# Shaping a minibinder for a Trueperella carbohydrate-binding protein

The starting design is a 63-residue, three-helix minibinder that rests its second and third helices against a carbohydrate-binding protein from Trueperella.

Target, possibly one domain of the full protein: MDVAELSDSELAQLANAVRVEQDRRQNEALVEKQIIEAVKKIQLEDGTRPRPARPYVQPVGAHDAYTRGDTVVWDGGLWESQLAVNVWPPQSVAGAWERIGVAPTNEPDGEREGAPEWVPGLAMVAGDLVSYQGSVYRVVQAHTAQVGWAPPAVPALFSKI

Starting design: SLEEMLKMAKEFKKETEKPSYKELFSLLEKPLEASIKGSSPNAPSPEFLSKNAQPILIAYSRR

Here is the predicted structure of the unmutated complex.
């Protein structure tokens, strides 16, 4: 579209349509943020947050609903919630979950509630806990463990707890 | 439907004794009303509400 060719009336109509759509998108983002904050408040009151990656459990209400970025194990895969508030099983609603990897094959609560020992080749996602040389670290961003990237050596990838 | 979701939000808001749930359902009522009535040009779309409000209402109804 060549905006220089529009009449004054056509240009005003286009500008108004753009403004209306921008306002709508901004309002949706605000509503989404408010819903997520309210759900997190309920989850803190009920003691169900933080929510580690575990087998999918059908939520009963807001206190155990998943939020955007939460991960679950389902059908051998690791799935990430794509909805602000998500109560759907993976694969039951298109776009509700995205498969991001293969599920962990070991016990989720190895040492002291499931902080597995860091080893090269370990696939990790943000929020995971790993143990290394007697300390526990939280993964800051998703990556696969590599030799030379042990938690003390890469503070950009791990936060000591 | 949006109308069914609004009805559920109002009923659940009255039913629950927890202030945090009442707050949540109140947050759902306003955008649902706006989308149904079309009273505001910035009302959330039905698609947005189906993704972000409906799951909460369905999960609560199943408890």
């Amino acid at each position: 579209m060549d905006v220089a060719e529009l009449s004054d009336s056509e240009l005003a109509q286009l500008a108004n349509a753009v403004r209306v759509e921008q306002d709508r998108r901004q309002n949706e983002a605000l509503v989404e943020k408010q819903i997520i904050e309210a759900v997190k408040k309920i989850q803190l009151e009920d003691g169900t947050r933080p929510r580690p990656a575990r087998p999918y459990v059908q939520p009963v209400g807001a206190h155990d609903a998943y939020t955007r970025g939460d991960t679950v194990v389902w059908d051998g895969g690791l799935w990430e919630s794509q909805l602000a508030v998500n109560v759907w099983p993976p694969q039951s609603v298109a776009g509700a979950w995205e498969r991001i990897g293969v599920a962990p094959t070991n016990e989720p609560d190895g040492e002291r509630e499931g902080a597995p020992e860091w080893v090269p080749g370990l696939a990790m996602v943000a929020g995971d806990l790993v143990s290394y040389q007697g300390s526990v670290y939280r993964v800051v961003q998703a990556h696969t463990a590599q030799v030379g990237w042990a938690p003390p050596a890469v503070p950009a990838l791990f936060s000591k707890i | 439907s949006l109308e069914e979701m609004l009805k559920m939000a109002k009923e659940f808001k009255k039913e629950t004794e927890k202030p945090s749930y009442k707050e949540l359902f109140s947050l759902l009522e306003k955008p649902l009303e706006a989308s149904i009535k079309g009273s505001s040009p910035n009302a959330p779309s039905p698609e947005f509400l189906s993704k972000n409000a409906q799951p909460i209402l369905i999960a609560y109804s199943r408890r």

Binder helix 2 lays L24, L27, L28 and P31 along a mostly hydrophobic stripe of a target helix, from V31 to I42. The binder's loop residues N42 and S45 hydrogen-bond to target N27 and E28. In helix 3, binder F48 covers target E28, V31 and E32, while later residues reach the target loops around G61 and V85.

Every structure and binding verdict here is computed, and none has been measured in an experiment. Each variant is compared with the parent sequence, the best design up to that point.

## S20L/N52T

Problem: What does S20L/N52T, one substitution in each contacting helix, do?

Solution: The variant is predicted to bind better and becomes the parent sequence. Binder position 20 trades a hydrogen bond to target E45 for packing against K41, I42 and E45. Binder N52 only grazes the target, and T52 makes no lasting contact here. The new packing may help, but neither substitution is tested alone.

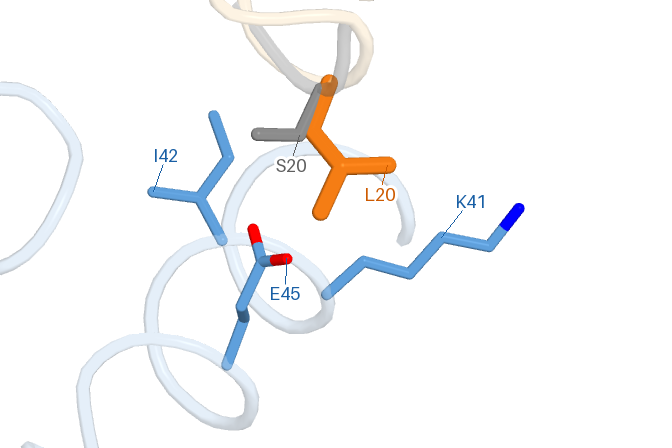
S20L beside target K41, I42 and E45, with the old side chain gray, the new one orange and target residues blue. Each close-up shows one of several predicted models, with close polar atoms joined by dashes; the discussion ignores those that don't recur across predictions.

## P55E/I56K

Problem: How does helix 3 respond to the charges of P55E/I56K?

Solution: By the model, this variant is far less likely to bind, and it is dropped. Binder P55 and I56 both lean on target V85 in the parent sequence, whereas the variant cannot be placed reliably. Charged groups probably lose too much hydration against that valine.

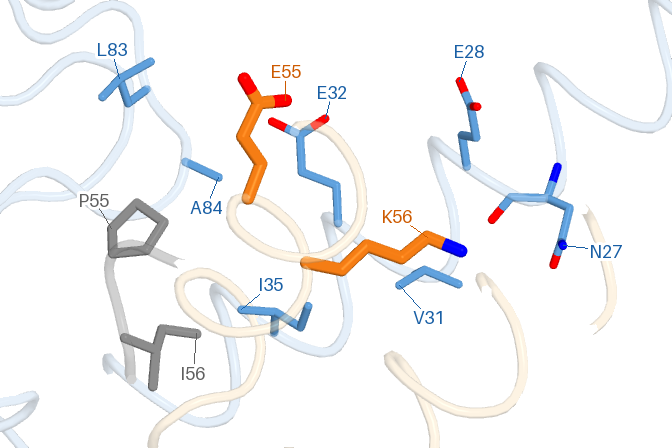
P55E/I56K overlaid on the parent pose, with target residues including I35, L83 and A84.

## M8R/P31N/A53I

Problem: What comes of changing all three helices with M8R/P31N/A53I?

Solution: Predicted affinity is higher, and all three substitutions carry forward. Binder position 8 stays off the interface, and N31 touches target V31 as proline does. Unlike alanine, binder I53 reaches target I35, which binder L27 now also meets. Better coverage of this hydrophobic residue is a plausible, though unisolated, cause.

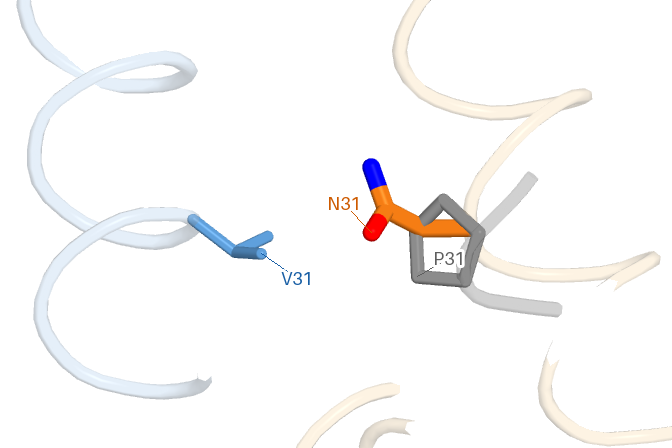
P31N next to target V31.

## P41S/S45A/I53E

Problem: How does P41S/S45A/I53E, in the loop and helix 3, fare?

Solution: It is predicted to impair binding severely, so the parent sequence stays. No dependable pose emerges. Binder P41 has little contact to lose, but alanine lacks the hydroxyl that S45 offers target E28, and E53 puts a charge where isoleucine meets target I35. Either change could be costly.

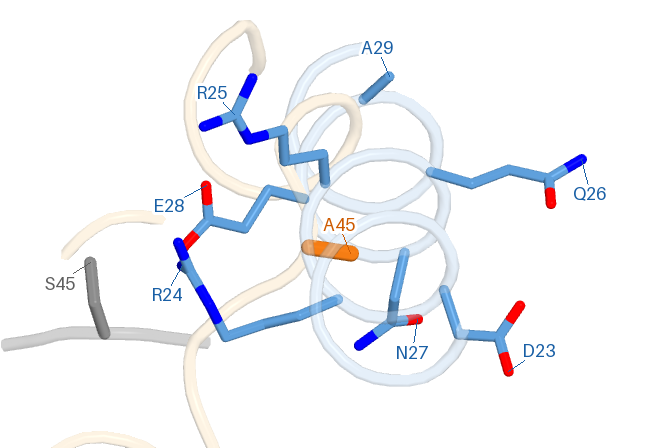
S45A overlaid on the parent pose, along target D23 to A29.

## L20V/L27F/N42F

Problem: What happens with the valine and two aromatic rings of L20V/L27F/N42F?

Solution: Predicted affinity is lower, and the variant is set aside. In helix 2, V20 loses target K41, while F27 adds target V31. In the loop, F42 moves to target E28 and V31, giving up asparagine's packing on D23, R24 and N27 and its backbone hydrogen bond to N27. That polar patch may favor a polar partner.

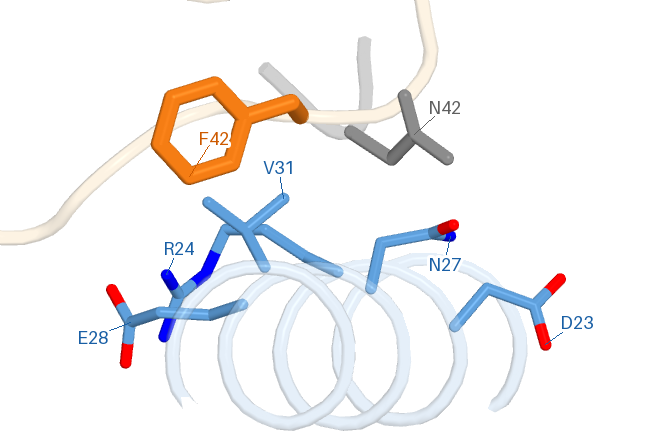
N42F among target D23, R24, N27, E28 and V31.

## N31W/F48H/P55M

Problem: Where does N31W/F48H/P55M leave the design?

Solution: It is predicted to bind far worse and is discarded. In the parent sequence, binder N31 and F48 share target V31, and binder P55 meets target V87 and W88. The variant has no trustworthy pose, so crowding by tryptophan or poorer packing by the more polar histidine remains a guess.

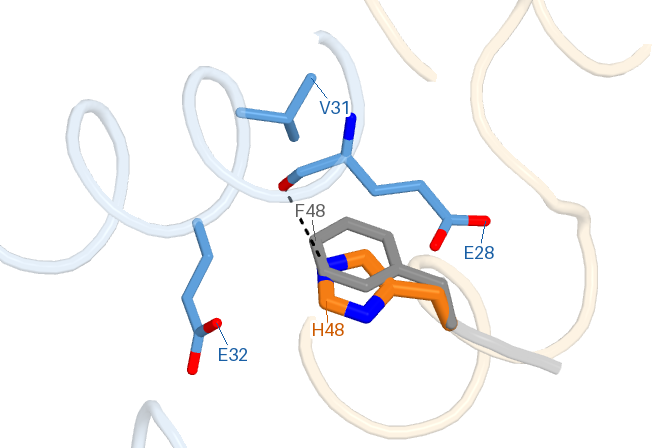
F48H with target E28, V31 and E32.

## L24Y/A59R

Problem: What do the larger side chains of L24Y/A59R bring?

Solution: The model finds binding less likely, and neither is kept. Binder Y24, in helix 2, adds target A38 and A62 to leucine's V39 and I42, but binder Y21 loses its hold on A62. In helix 3, A59 nestles against target P59, V60, G61 and V87, whereas arginine only brushes V60, suggesting limited room.

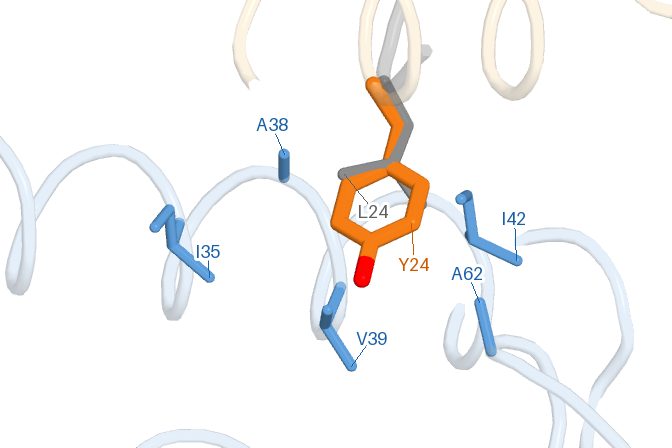
L24Y near target I35, A38, V39, I42 and A62.

## L27I/F48I/T52D

Problem: How does L27I/F48I/T52D play out along the target helix?

Solution: Predicted affinity is far lower, leaving the parent sequence in place. Binder positions 27 and 52 both let go of target I35, and I48 keeps only target E28. Binder D52 forms a salt bridge with target R68 but sits near the like-charged E32. Lost hydrophobic packing and repulsion probably outweigh the bridge.

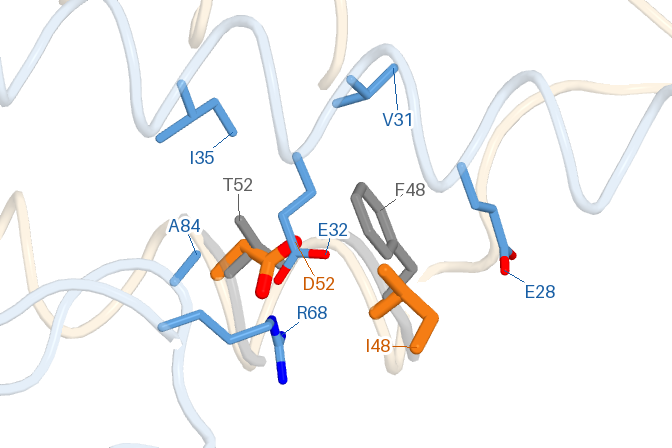
T52D and F48I with target E28, V31, E32, I35, R68 and A84.

## L20F/F48L

Problem: What if leucine and phenylalanine trade places in L20F/F48L?

Solution: The swap is predicted to impair binding greatly and is not adopted. Binder F20 reaches the same target residues as leucine, while L48 loses target E32. All three replacements of F48 accompany large setbacks, hinting that its broad ring matters, although none is made alone.

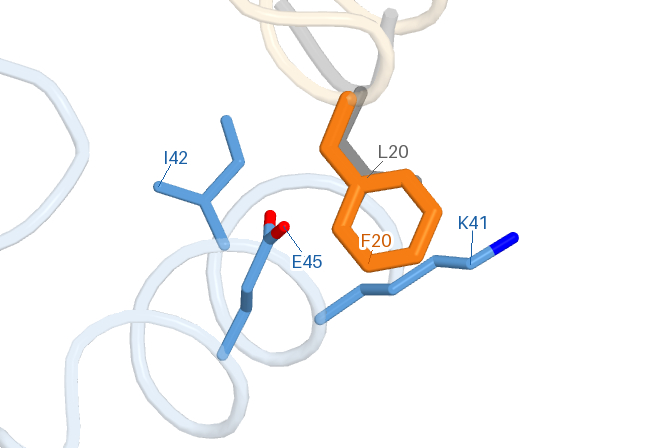
L20F against target K41, I42 and E45.

## Y21E

Problem: What does Y21E do near the start of helix 2?

Solution: The variant is predicted to bind far better and becomes the parent sequence. Tyrosine contacts target I42 and A62 and hydrogen-bonds to A62 and H63, while glutamate merely skims I42. However, binder Y60 now settles onto target G61 and A62, bonding to the A62 backbone. Removing one tyrosine seems to free this loop for another that suits it better.

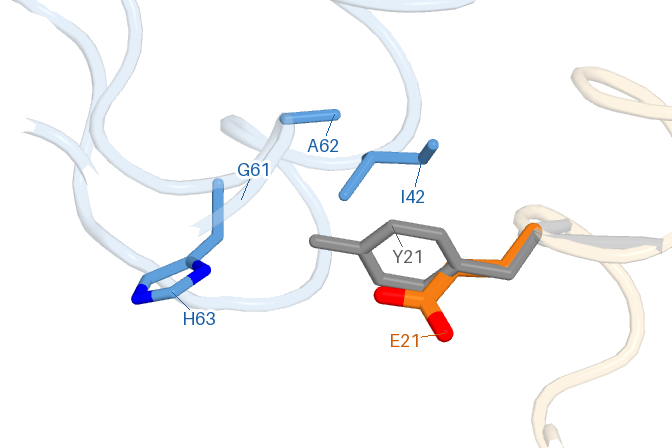
Y21E with target I42, G61, A62 and H63.

## A43K/I56V/Y60M

Problem: What follows from A43K/I56V/Y60M in the loop and helix 3?

Solution: Binding is much less likely, by the model, and the variant goes no further. Binder position 43 stays marginal, and V56 keeps target V85 while adding I35. Binder M60 loses target G61 and the hydrogen bond to A62, and binder N42 loses its bond to target N27. These losses may explain the drop.

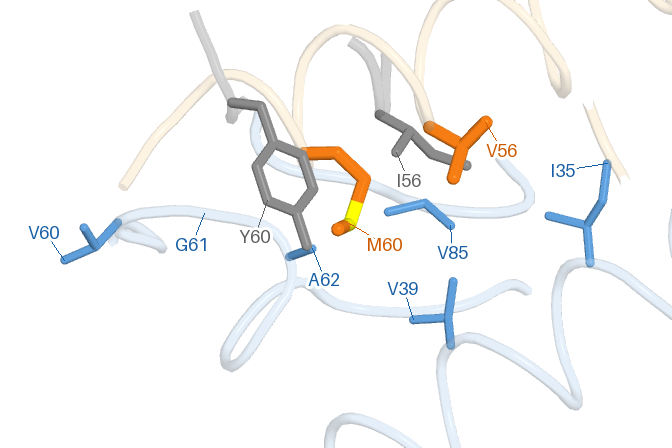
I56V and Y60M with target residues including I35, G61, A62 and V85.

## E23D/I56Y

Problem: How do the shorter acid and added ring of E23D/I56Y compare?

Solution: The pair is predicted to bind much worse and is rejected. Binder D23 gives up only a faint contact with target K41. Binder Y56 extends beyond target V85 to G61 and A62, but binder T52 and I53 come off target I35. The bulky ring may disturb how helix 3 sits.

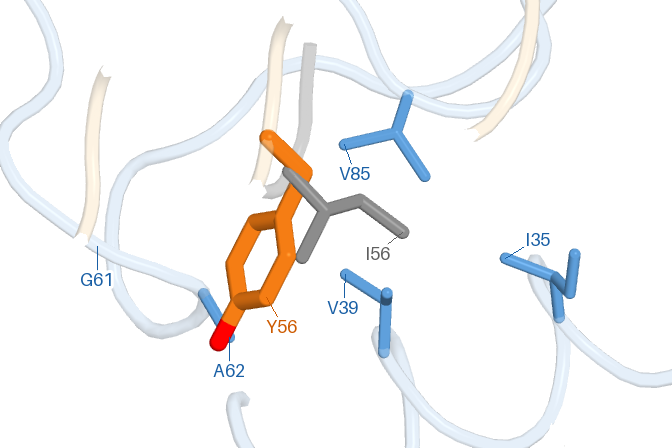
I56Y among target I35, V39, G61, A62 and V85.

## A59N

Problem: What is the effect of A59N, a polar substitution late in helix 3?

Solution: Predicted affinity falls sharply, so alanine stays. Asparagine adds contact with target V87 and a hydrogen bond to the G61 backbone. Yet binder R62 loses its bond to target P59, binder T52 leaves target I35, and binder K18 loses its salt bridge to target D46. Accommodating a larger residue here apparently costs contacts elsewhere.

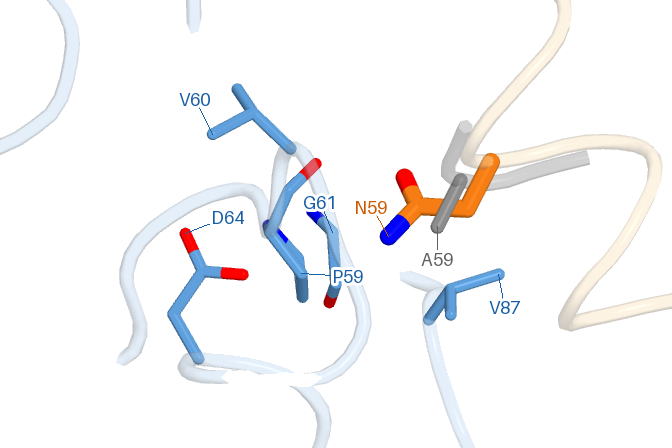
A59N beside target P59, V60, G61, D64 and V87.

## A43Y/Y60M/R62L

Problem: How does the interface take A43Y/Y60M/R62L?

Solution: These substitutions are predicted to impair binding and are left behind. The backbone of binder Y43 gains a hydrogen bond to target R24. Binder M60 and L62 retain some packing but lose the bonds that tyrosine and arginine make to the target backbone at A62, P59 and V87. Nonpolar side chains cannot supply those, which probably hurts.

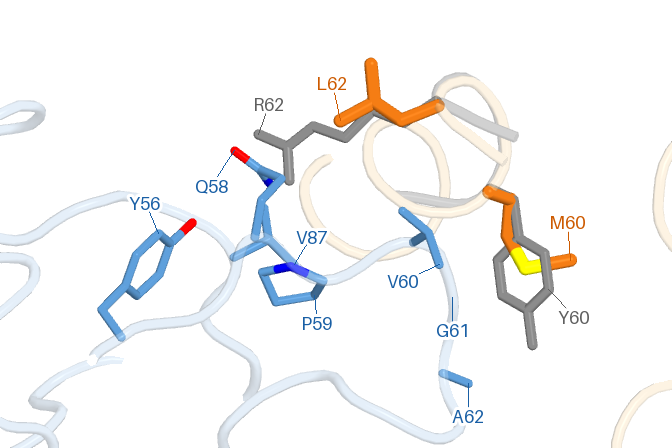
R62L and Y60M with target residues including Q58, P59, G61, A62 and V87.

## L20D

Problem: What happens when L20D puts an acid at the start of helix 2?

Solution: Predicted affinity is about the same, and the parent sequence keeps leucine. Aspartate holds target I42 but loses K41 and E45. Leucine's broader packing thus looks dispensable, a reason not to credit it for the earlier S20L/N52T gain.

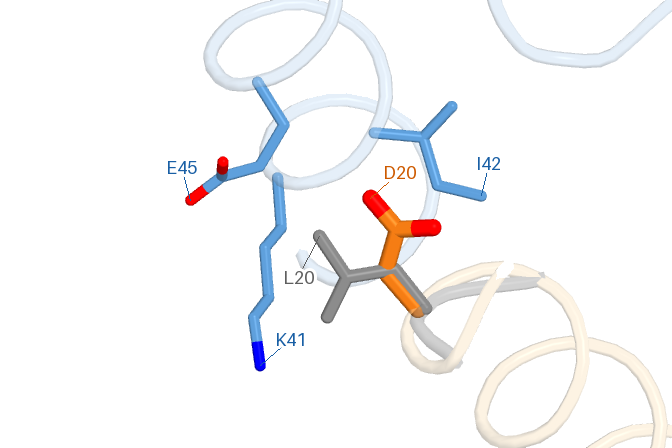
L20D near target K41, I42 and E45.

## E21V/E23D

Problem: What does E21V/E23D do in helix 2?

Solution: By the model, binding is about as likely as before, and the parent sequence stands. Binder V21 sits more firmly on target I42, while D23 loses a glancing contact with target K41. This suggests that Y21E helps by removing tyrosine rather than adding charge, and that I56Y is the likelier liability in E23D/I56Y.

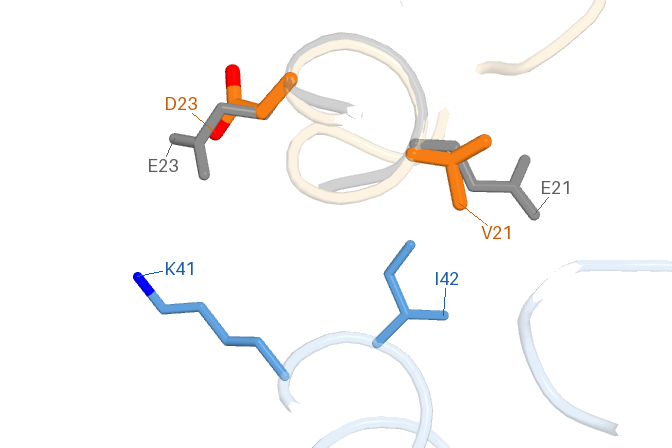
E21V/E23D beside target K41 and I42.

## P44G/I56W

Problem: How does P44G/I56W, pairing a looser loop with a large ring, fare?

Solution: The variant is predicted to bind worse and is not retained. Binder position 44 remains peripheral, while W56 spreads from target V85 onto I35, A38, V39 and I42. The pose shifts, and binder L20 leaves target I42 and E45. Tryptophan's bulk or glycine's flexibility could be responsible.

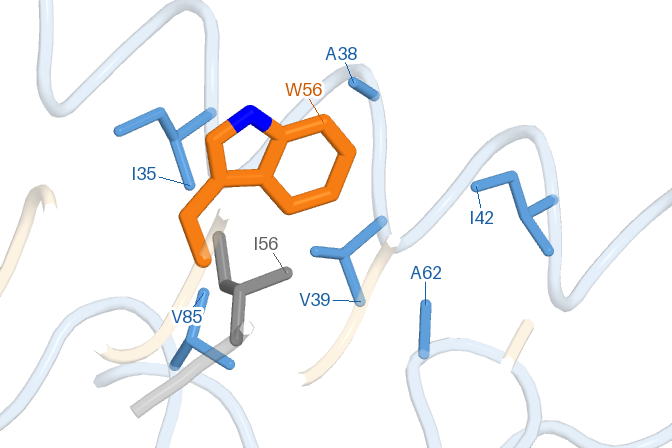
I56W with target I35, A38, V39, I42, A62 and V85.

## N42Q

Problem: What does lengthening a loop amide with N42Q do?

Solution: Predicted binding is essentially unchanged, so asparagine remains. Glutamine no longer packs against target N27, but it keeps the backbone hydrogen bond there and the contacts with D23 and R24. Either amide appears to suit this polar patch.

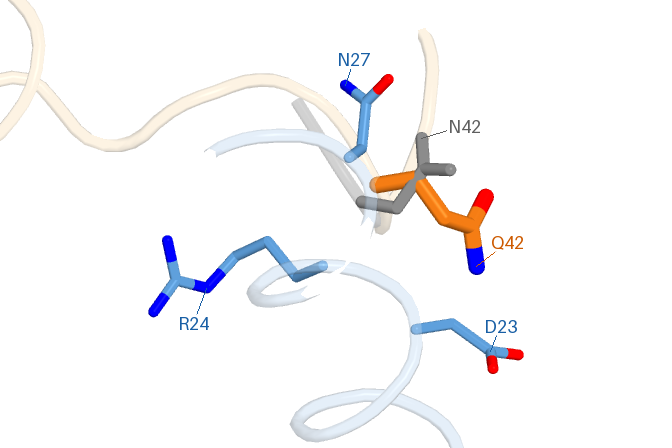
N42Q with target D23, R24 and N27.

## What this target wants

The best design carries M8R/S20L/Y21E/P31N/N52T/A53I. It is predicted to bind far better than the start, with a confidently modelled interface.

Final design: SLEEMLKRAKEFKKETEKPLEKELFSLLEKNLEASIKGSSPNAPSPEFLSKTIQPILIAYSRR

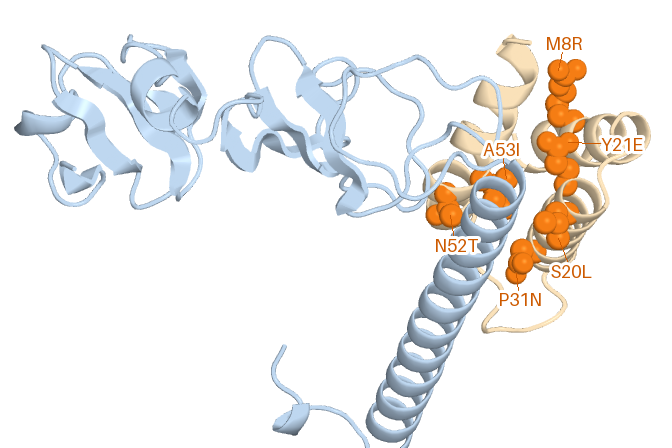
The final complex, with the target pale blue, the binder pale orange and side chains that differ from the start as orange spheres.

The predictions favor hydrophobic cover for the target helix from V31 to I42. Binder L24, L27, L28, F48 and I53 supply it, with uncharged T52 alongside, and several weaker variants lose contact with target I35. A phenylalanine at binder position 48 and a medium aliphatic residue like isoleucine at 56 look preferable, though that evidence comes from combined substitutions.

Around this core, the model favors polar contacts: an amide at binder position 42 and serine at 45 for target N27 and E28, and binder Y60 and R62 to donate hydrogen bonds to the target's loop backbone. Binder positions 20 and 23 appear more forgiving.

The clearest predicted preferences are to keep binder position 59 small and to avoid tyrosine at 21, where it seems to compete with Y60. The predictions also discourage charges facing target I35 or V85, and large rings at binder position 56, even when they add local contacts.